User: The target is the TipAS antibiotic-recognition domain-containing protein from Rhodoplanes elegans.

Target sequence: MFEAIRRHRLAHYAFLAARHVSDEATSGEMTAPDPSLHVLDLERAAVAAAWDMLAAPPASPGGLSALVDYAGEFVEKGYDWPTHWETRFYSVVMDAALSWQSRPED

Starting nanobody, numbered sequentially: QVQLQESGGGLVQPGGSLRLSCAASGSIPNIFLMGWYRQPPGKQREWVATIFSNGVIAYADSVKGRFAISRDNAKNTVYLQMNDLKPEDTAVYYCNAFANLRRSWGQGTQVTVSS

Here is the predicted structure of the unmutated complex.
Amino acid sequence: MFEAIRRHRLAHYAFLAARHVSDEATSGEMTAPDPSLHVLDLERAAVAAAWDMLAAPPASPGGLSALVDYAGEFVEKGYDWPTHWETRFYSVVMDAALSWQSRPED
Amino acid sequence: QVQLQESGGGLVQPGGSLRLSCAASGSIPNIFLMGWYRQPPGKQREWVATIFSNGVIAYADSVKGRFAISRDNAKNTVYLQMNDLKPEDTAVYYCNAFANLRRSWGQGTQVTVSS
């Protein structure tokens, strides 16, 4: 879980950095060829990393806590999760917590 | 918006017990989970325990078997029963709630475990 959070954080910052550079370069509204294709690729990578965090359930209570904290932090900073990500997030978190109630050890 | 108020902190000897309370008000029906975090002196805030809206409970390894989280739905209050307290449990304890991808925090209550 912590590695998946780290990958999303890095991918998101790479996207933001590239968007900032692109915004400075294209603010003149010229019909420039494709400076934005790199930004779109990084945005797609950040979106993929967001879904990758939900692809495997948290293996531990600490991992679950980290996911919930990060999900809230991201929104508090003014960023948006992908469409329908919230519904999957609640399902993943609840299913992980339920799976621990049936486990024979800590 | 959910508003949270903690109480029940204090000074206790090692091996002692305390019960923390967290009263919730505001947008109660939308709460997905409530929980407890703590911030030891000079350290980052760390997760302690969570209770989900369906009654599922999870604990940090460091408190499992010593702490118990519970909820009284009639009072919209979450409790943390802390038993066999150790000096390393000394911290400011924060209640939190999670609703609509938003975290809400209480002001904190001090717990000090000292002989």
């Amino acid at each position: 879980m912590f590695e998946a959070i780290r990958r999303h954080r890095l991918a998101h910052y790479a996207f933001l950095a590239a968007r900032h550079v692109s915004d400075e370069a294209t603010s003149g509204e010229m019909t420039a060829p494709d400076p934005s294709l790199h930004v779109l690729d990084l945005e797609r990578a950040a979106v993929a990393a967001a879904w990758d965090m939900l692809a495997a359930p948290p293996a531990s209570p600490g991992g679950l806590s980290a996911l919930v904290d990060y999900a809230g932090e991201f929104v508090e900073k003014g960023y948006d999760w992908p469409t329908h990500w919230e519904t999957r997030f609640y399902s993943v978190v609840m299913d992980a917590a339920l799976s621990w109630q049936s486990r024979p050890e800590d | 918006q959910v508003q949270l108020q903690e109480s029940g902190g204090g000074l206790v000897q090692p091996g002692g017990s305390l019960r923390l309370s967290c009263a919730a008000s505001g947008s109660i029906p939308n709460i997905f989970l409530m929980g407890w975090y703590r911030q030891p002196p000079g350290k980052q805030r760390e997760w302690v325990a969570t209770i989900f809206s369906n009654g599922v409970i999870a604990y940090a390894d460091s408190v499992k078997g010593r702490f118990a989280i519970s909820r009284d739905n009639a009072k919209n209050t979450v409790y943390l029963q802390m038993n066999d307290l150790k000096p390393e449990d000394t911290a400011v304890y924060y209640c939190n709630a999670f609703a609509n991808l938003r975290r809400s925090w209480g002001q904190g209550t001090q717990v000090t475990v000292s002989s």

Model: All structures and binding effects here are computed predictions, not measurements.

User: What does L33K do in the binder's CDR1?

Model: Predicted affinity is essentially unchanged, so the starting design remains the parent. Like Leu33, Lys33 rests against target Val68, probably using the hydrocarbon part of its side chain.

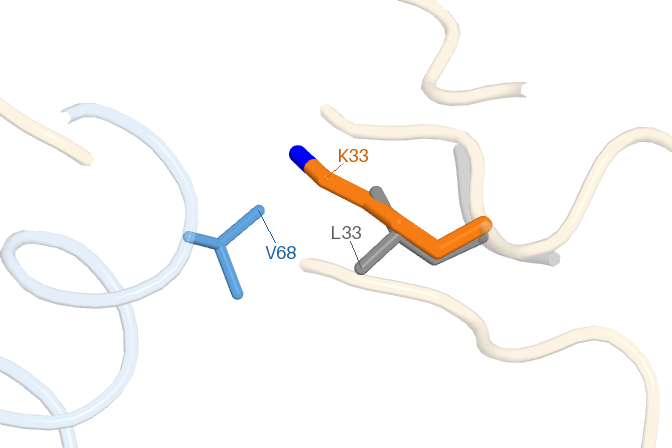
L33K beside target Val68, with the old side chain gray, the new one orange and target residues blue. In every panel, a dashed line is a polar contact in that particular model; the text follows the consensus of the predictions, so the two can differ.

User: What about F32L/F52S/N54S/L101F?

Model: It is predicted to bind far worse, with no reliable pose. In the parent, the binder's Phe32 and Phe52 cover a nonpolar patch around target Val93 and Met94. Removing both rings may cost that packing, but no single mutation can be blamed.

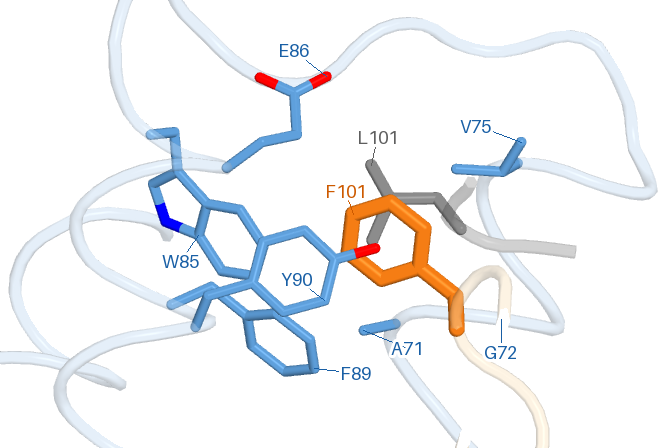
L101F with target Val75, Glu86, Phe89 and Tyr90.

User: And F32Y alone?

Model: Predicted affinity falls sharply. Binder Phe32 sits against target Tyr90, Val93 and Met94. The mutant's placement is uncertain, but an added hydroxyl may be hard to accommodate on this greasy surface.

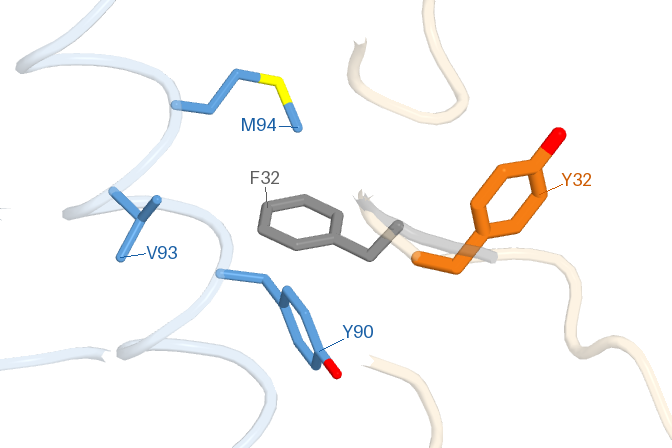
F32Y with target Tyr90, Val93 and Met94.

User: How does F98I in CDR3 fare?

Model: The mutant is predicted to bind more weakly and has no dependable pose. Binder Phe98 spans target Val68, Gly72, Phe89 and Tyr90, and a shorter, branched side chain probably cannot cover that surface.

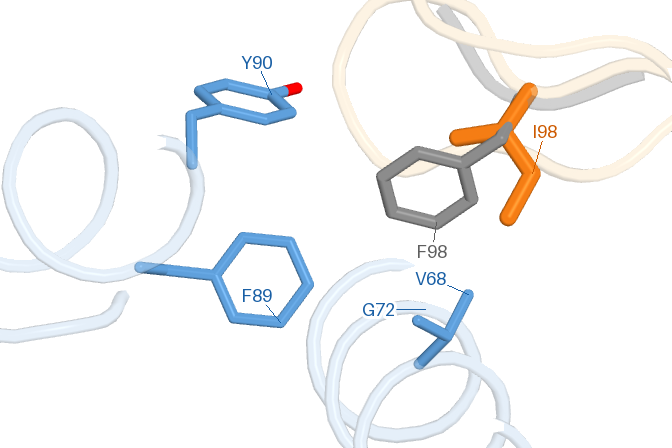
F98I with target Val68, Gly72, Phe89 and Tyr90.

User: What happens with F32H?

Model: Predicted affinity falls, and the binder cannot be placed with confidence. Histidine keeps a ring, but it is smaller and more polar, likely a poorer partner for target Val93 and Met94.

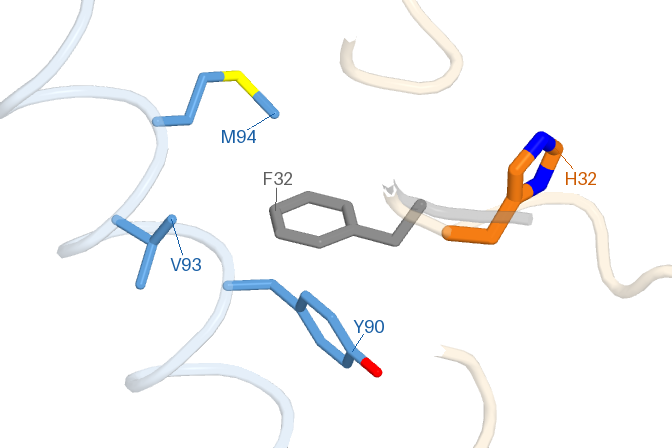
F32H with target Tyr90, Val93 and Met94.

User: The next step is Y59H/L101G/R102I/R103T.

Model: This combination is predicted to bind much more weakly, without a trustworthy pose. It removes the binder's Leu101 side chain from target Val75, Glu86 and Phe89, along with the salt bridges from binder Arg103 to target Asp69 and Glu76. Either loss could matter.

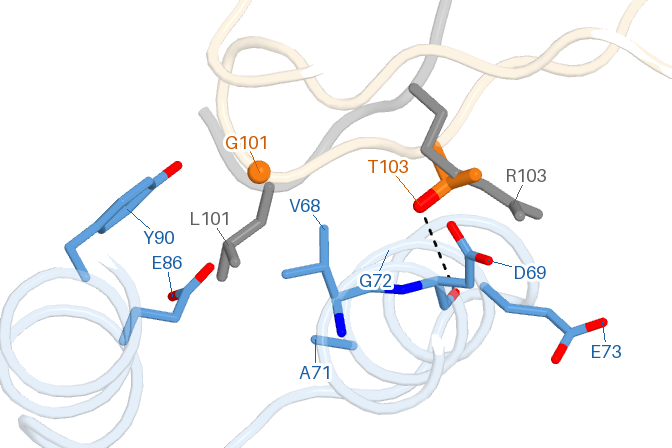
L101G/R103T with target Asp69, Gly72, Glu73, Glu86 and Tyr90.

User: And L33P/F52P/F98W/L101F?

Model: Predicted affinity drops steeply, and no convincing pose emerges. The prolines could distort the binder's backbone, and one displaces Phe52 from target Leu64, Val93, Met94 and Ala97. Their effects cannot be separated from those of the larger CDR3 side chains.

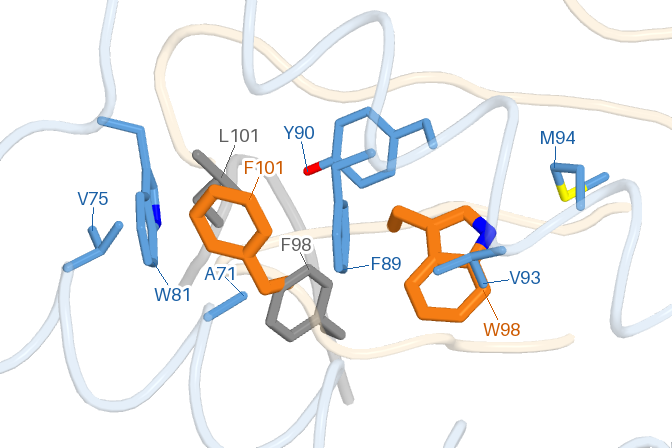
L101F/F98W with target Val75, Trp81, Phe89 and Tyr90.

User: What does L101M do?

Model: It is predicted to bind better and becomes the parent. Binder Met101 keeps leucine's contacts with target Val75, Glu86 and Phe89, and the backbone hydrogen bond to Tyr90. It also packs against target Ala71 and Tyr90, suggesting that a longer, flexible chain fills this site more fully.

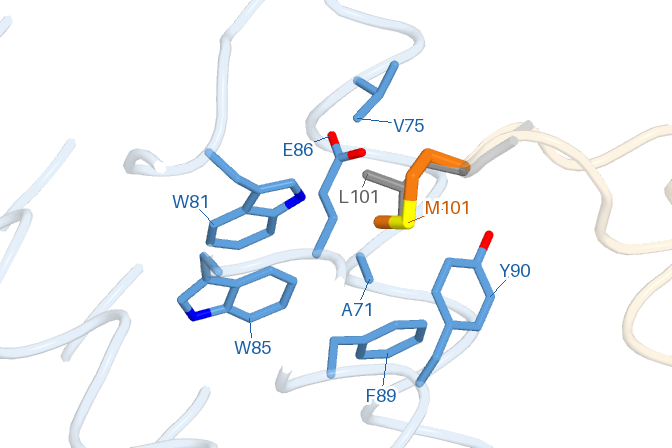
L101M with target Ala71, Val75, Glu86, Phe89 and Tyr90.

User: What about S53F in CDR2?

Model: Predicted affinity rises, so this mutation is carried forward. Binder Ser53 only grazes target Met94, whereas Phe53 lies across Met94, Ala97 and Leu98, plausibly burying more nonpolar surface. Elsewhere, binder Phe32 trades target Tyr90 for Val68, and binder Thr50 gains a hydrogen bond to target Ser65.

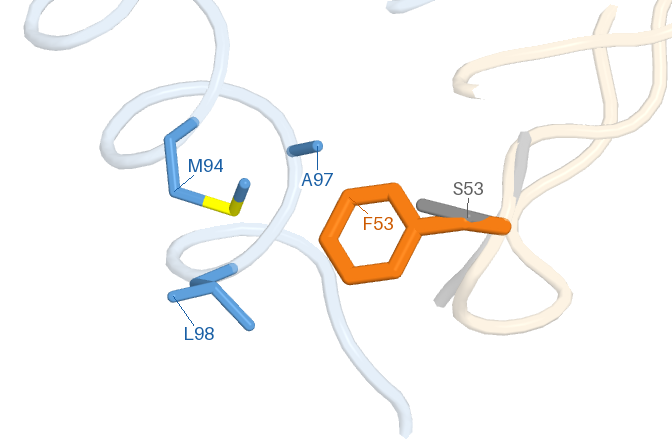
S53F with target Met94, Ala97 and Leu98, the old binder overlaid on the new pose.

User: How does F32R fare on this parent?

Model: It is predicted to bind far more weakly. Binder Arg32 gives up the packing on target Val68, Val93 and Met94 and just brushes Tyr90. A charged group seems ill suited to this hydrophobic patch.

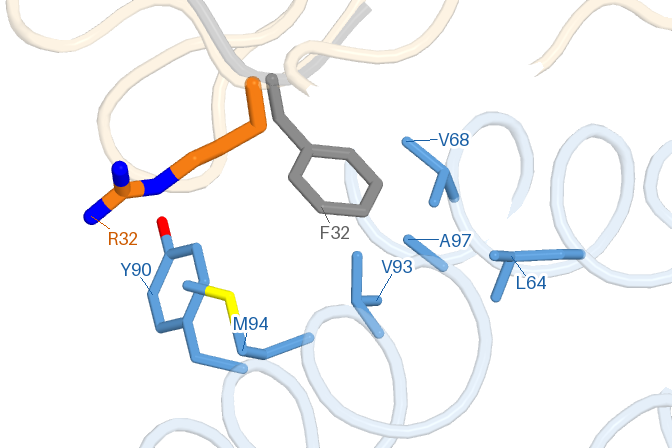
F32R with target Val68, Tyr90, Val93 and Met94.

User: And N54L?

Model: Predicted affinity falls a long way. In the current parent, binder Asn54 hydrogen-bonds to the backbone of target Ala97. Leu54 touches target Leu98 instead but cannot make that bond, and the new contact apparently does not compensate.

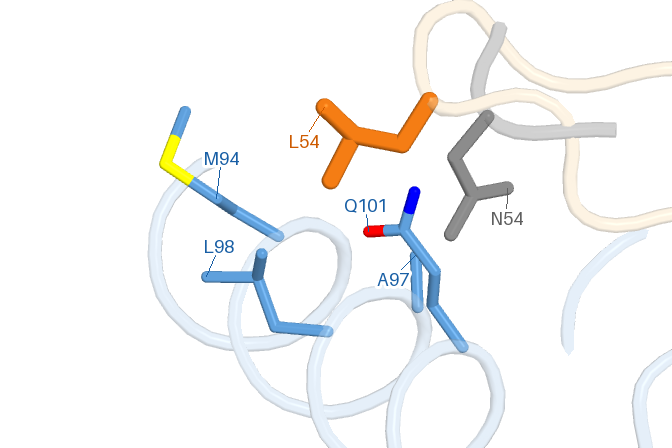
N54L with target Ala97, Leu98 and Gln101.

User: What about N54G?

Model: This too is predicted to bind much worse. Binder Gly54 makes no lasting contact with the target. Since both a greasy side chain and no side chain do poorly, asparagine's hydrogen bond to target Ala97 is likely what counts.

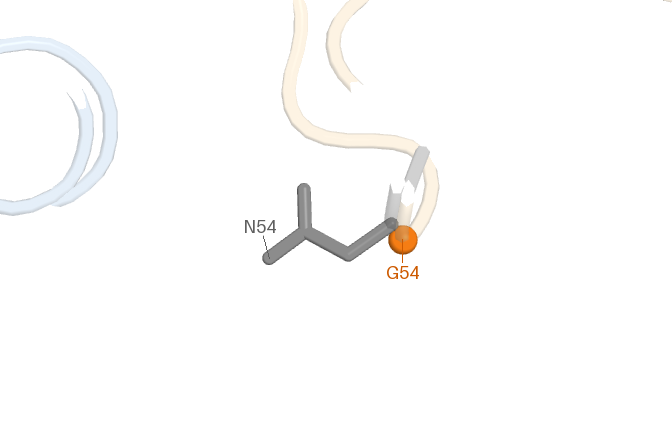
N54G, with the old binder overlaid on the new pose and no target residue close enough to draw.

User: The next step is L33K/V56I/A99K/N100D.

Model: The design is predicted to bind more tightly and becomes the parent. The contacts do not explain why. Binder Lys33 still meets target Val68, and binder Ile56 meets target Pro61 and Trp100 as valine does. The binder's Lys99 has no stable contact, and its Asp100 only skims target Tyr90. No individual mutation can take the credit.

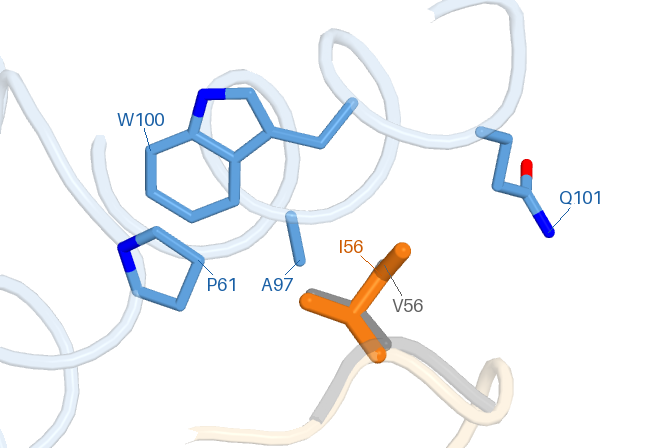
V56I with target Pro61, Ala97, Trp100 and Gln101.

User: What does N30G/F53Y/D100G/R103K do?

Model: Predicted affinity falls markedly. Binder Tyr53 keeps target Met94 but loses Ala97 and Leu98. Binder Lys103, though still positive, lacks arginine's salt bridges to target Asp69 and Glu76. Together these losses may outweigh a new backbone hydrogen bond from binder Gly100 to target Tyr90.

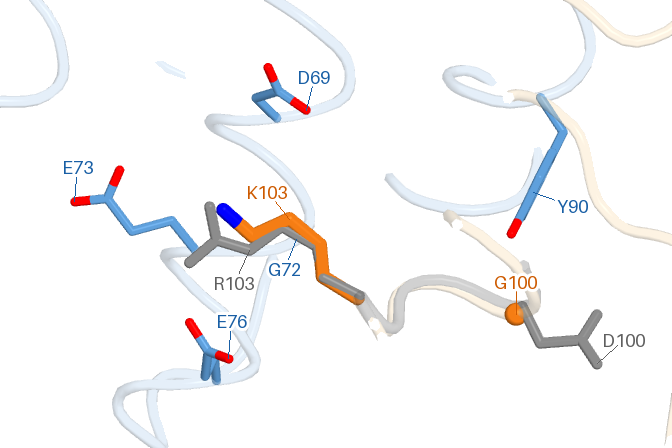
R103K/D100G with target Asp69, Glu73, Glu76 and Tyr90.

User: And K33L/F53N/M101F/R103S?

Model: It is predicted to bind far worse, in a shifted pose. Binder Phe101 reaches target Trp81 and Trp85 but loses the backbone hydrogen bond to Tyr90. Meanwhile, binder Asn53 hardly contacts target Met94, and binder Ser103 forms no salt bridges. Any of these losses could contribute.

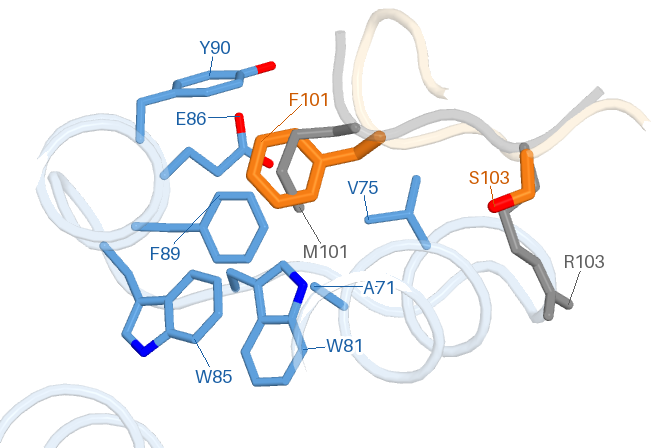
M101F/R103S with target Val75, Trp81, Trp85, Phe89 and Tyr90.

User: How does T50F in CDR2 fare?

Model: Predicted affinity falls. Binder Phe50 still touches target Ser65 but lacks threonine's hydrogen bond to it. The pose also moves, perhaps to fit the ring, and binder Phe52 loses contact with target Pro61 and Ser65.

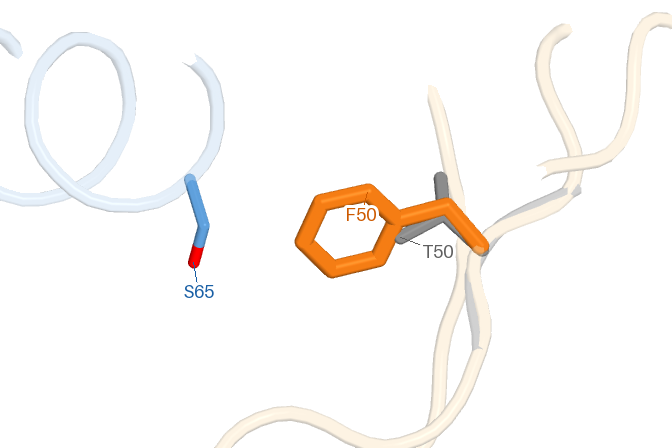
T50F beside target Ser65, the old binder overlaid on the new pose.

User: What about F98W alone?

Model: It is predicted to bind about as well as the parent, so Phe98 stays. Binder Trp98 keeps target Val68 and Phe89, exchanges Gly72 for Tyr90, and hydrogen-bonds to the Val68 backbone. Given the result with isoleucine, this site seems to prefer an aromatic ring.

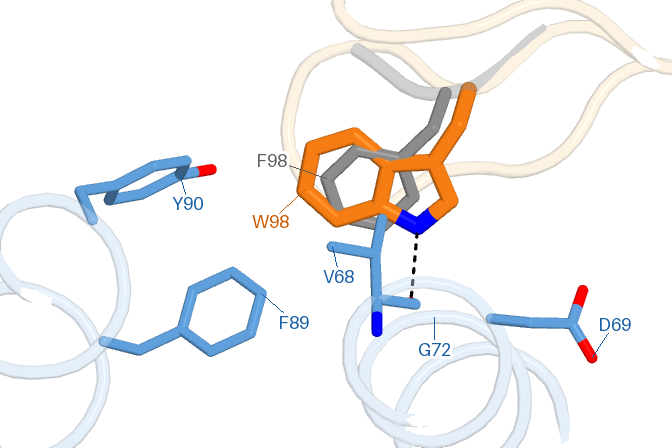
F98W with target Val68, Gly72, Phe89 and Tyr90.

User: And F32D?

Model: Predicted affinity drops heavily. Binder Phe32 now contacts target Leu64, Val68, Val93 and Met94, while Asp32 merely grazes Tyr90. As with arginine, a charge is probably too costly to bury here.

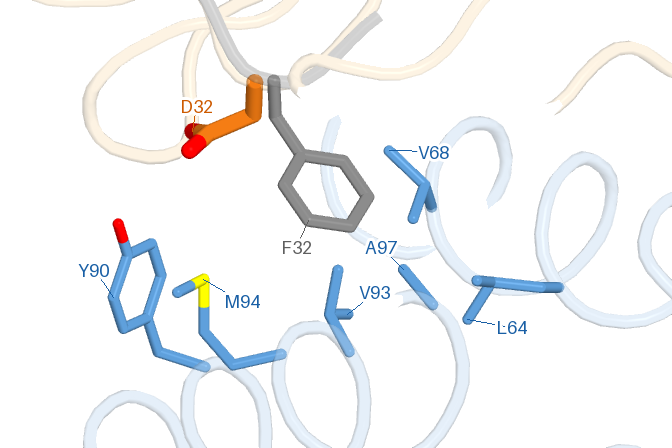
F32D with target Leu64, Val68, Tyr90, Val93 and Met94.

User: What does I57T in CDR2 do?

Model: Predicted affinity holds about level, and the parent is kept. Both binder side chains make only glancing contact with target Pro61, so there is probably little to gain or lose.

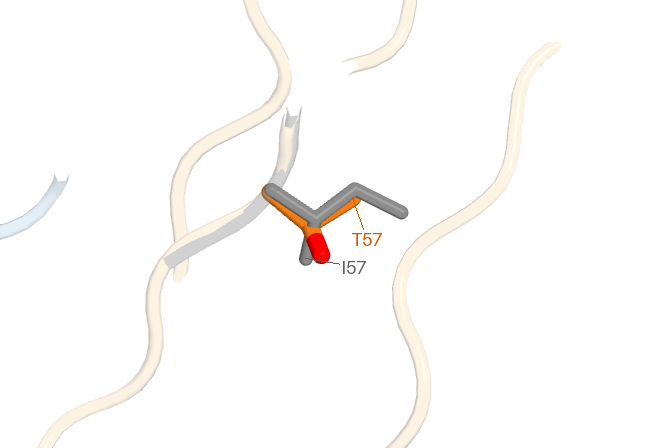
I57T, with no target residue close enough to draw.

User: Which design is best overall, and what does this target want?

Model: The best carries L33K/S53F/V56I/A99K/N100D/L101M. It is predicted to bind far better than the start, with a confidently modelled interface.

Final sequence: QVQLQESGGGLVQPGGSLRLSCAASGSIPNIFKMGWYRQPPGKQREWVATIFFNGIIAYADSVKGRFAISRDNAKNTVYLQMNDLKPEDTAVYYCNAFKDMRRSWGQGTQVTVSS

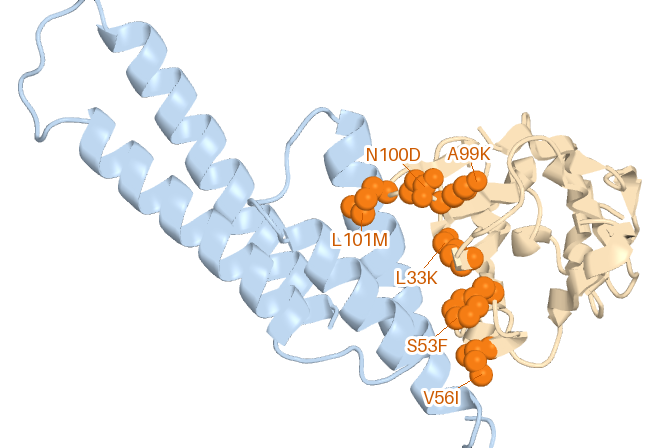
The whole final complex, with the target pale blue, the binder pale orange and side chains that differ from the start as orange spheres.

The predictions favor broad nonpolar packing on the target's helices. Binder position 32 wants phenylalanine against target Leu64, Val68, Val93 and Met94, and position 53 benefits from phenylalanine over target Met94, Ala97 and Leu98. Near target Phe89, binder position 98 suits phenylalanine or tryptophan, and position 101 prefers methionine to leucine.

They also favor well-placed polar groups: binder Thr50 bonding to target Ser65, and binder Asn54 to the backbone of target Ala97. Binder Arg103, paired with target Asp69 and Glu76, looks worth keeping, as does binder Phe52, though both are only replaced alongside other mutations. Binder positions 33 and 57 tolerate the swaps tried.

The predictions argue against polar or charged side chains at binder position 32, isoleucine at 98, and giving up the hydrogen bonds at 50 and 54, even for extra hydrophobic bulk.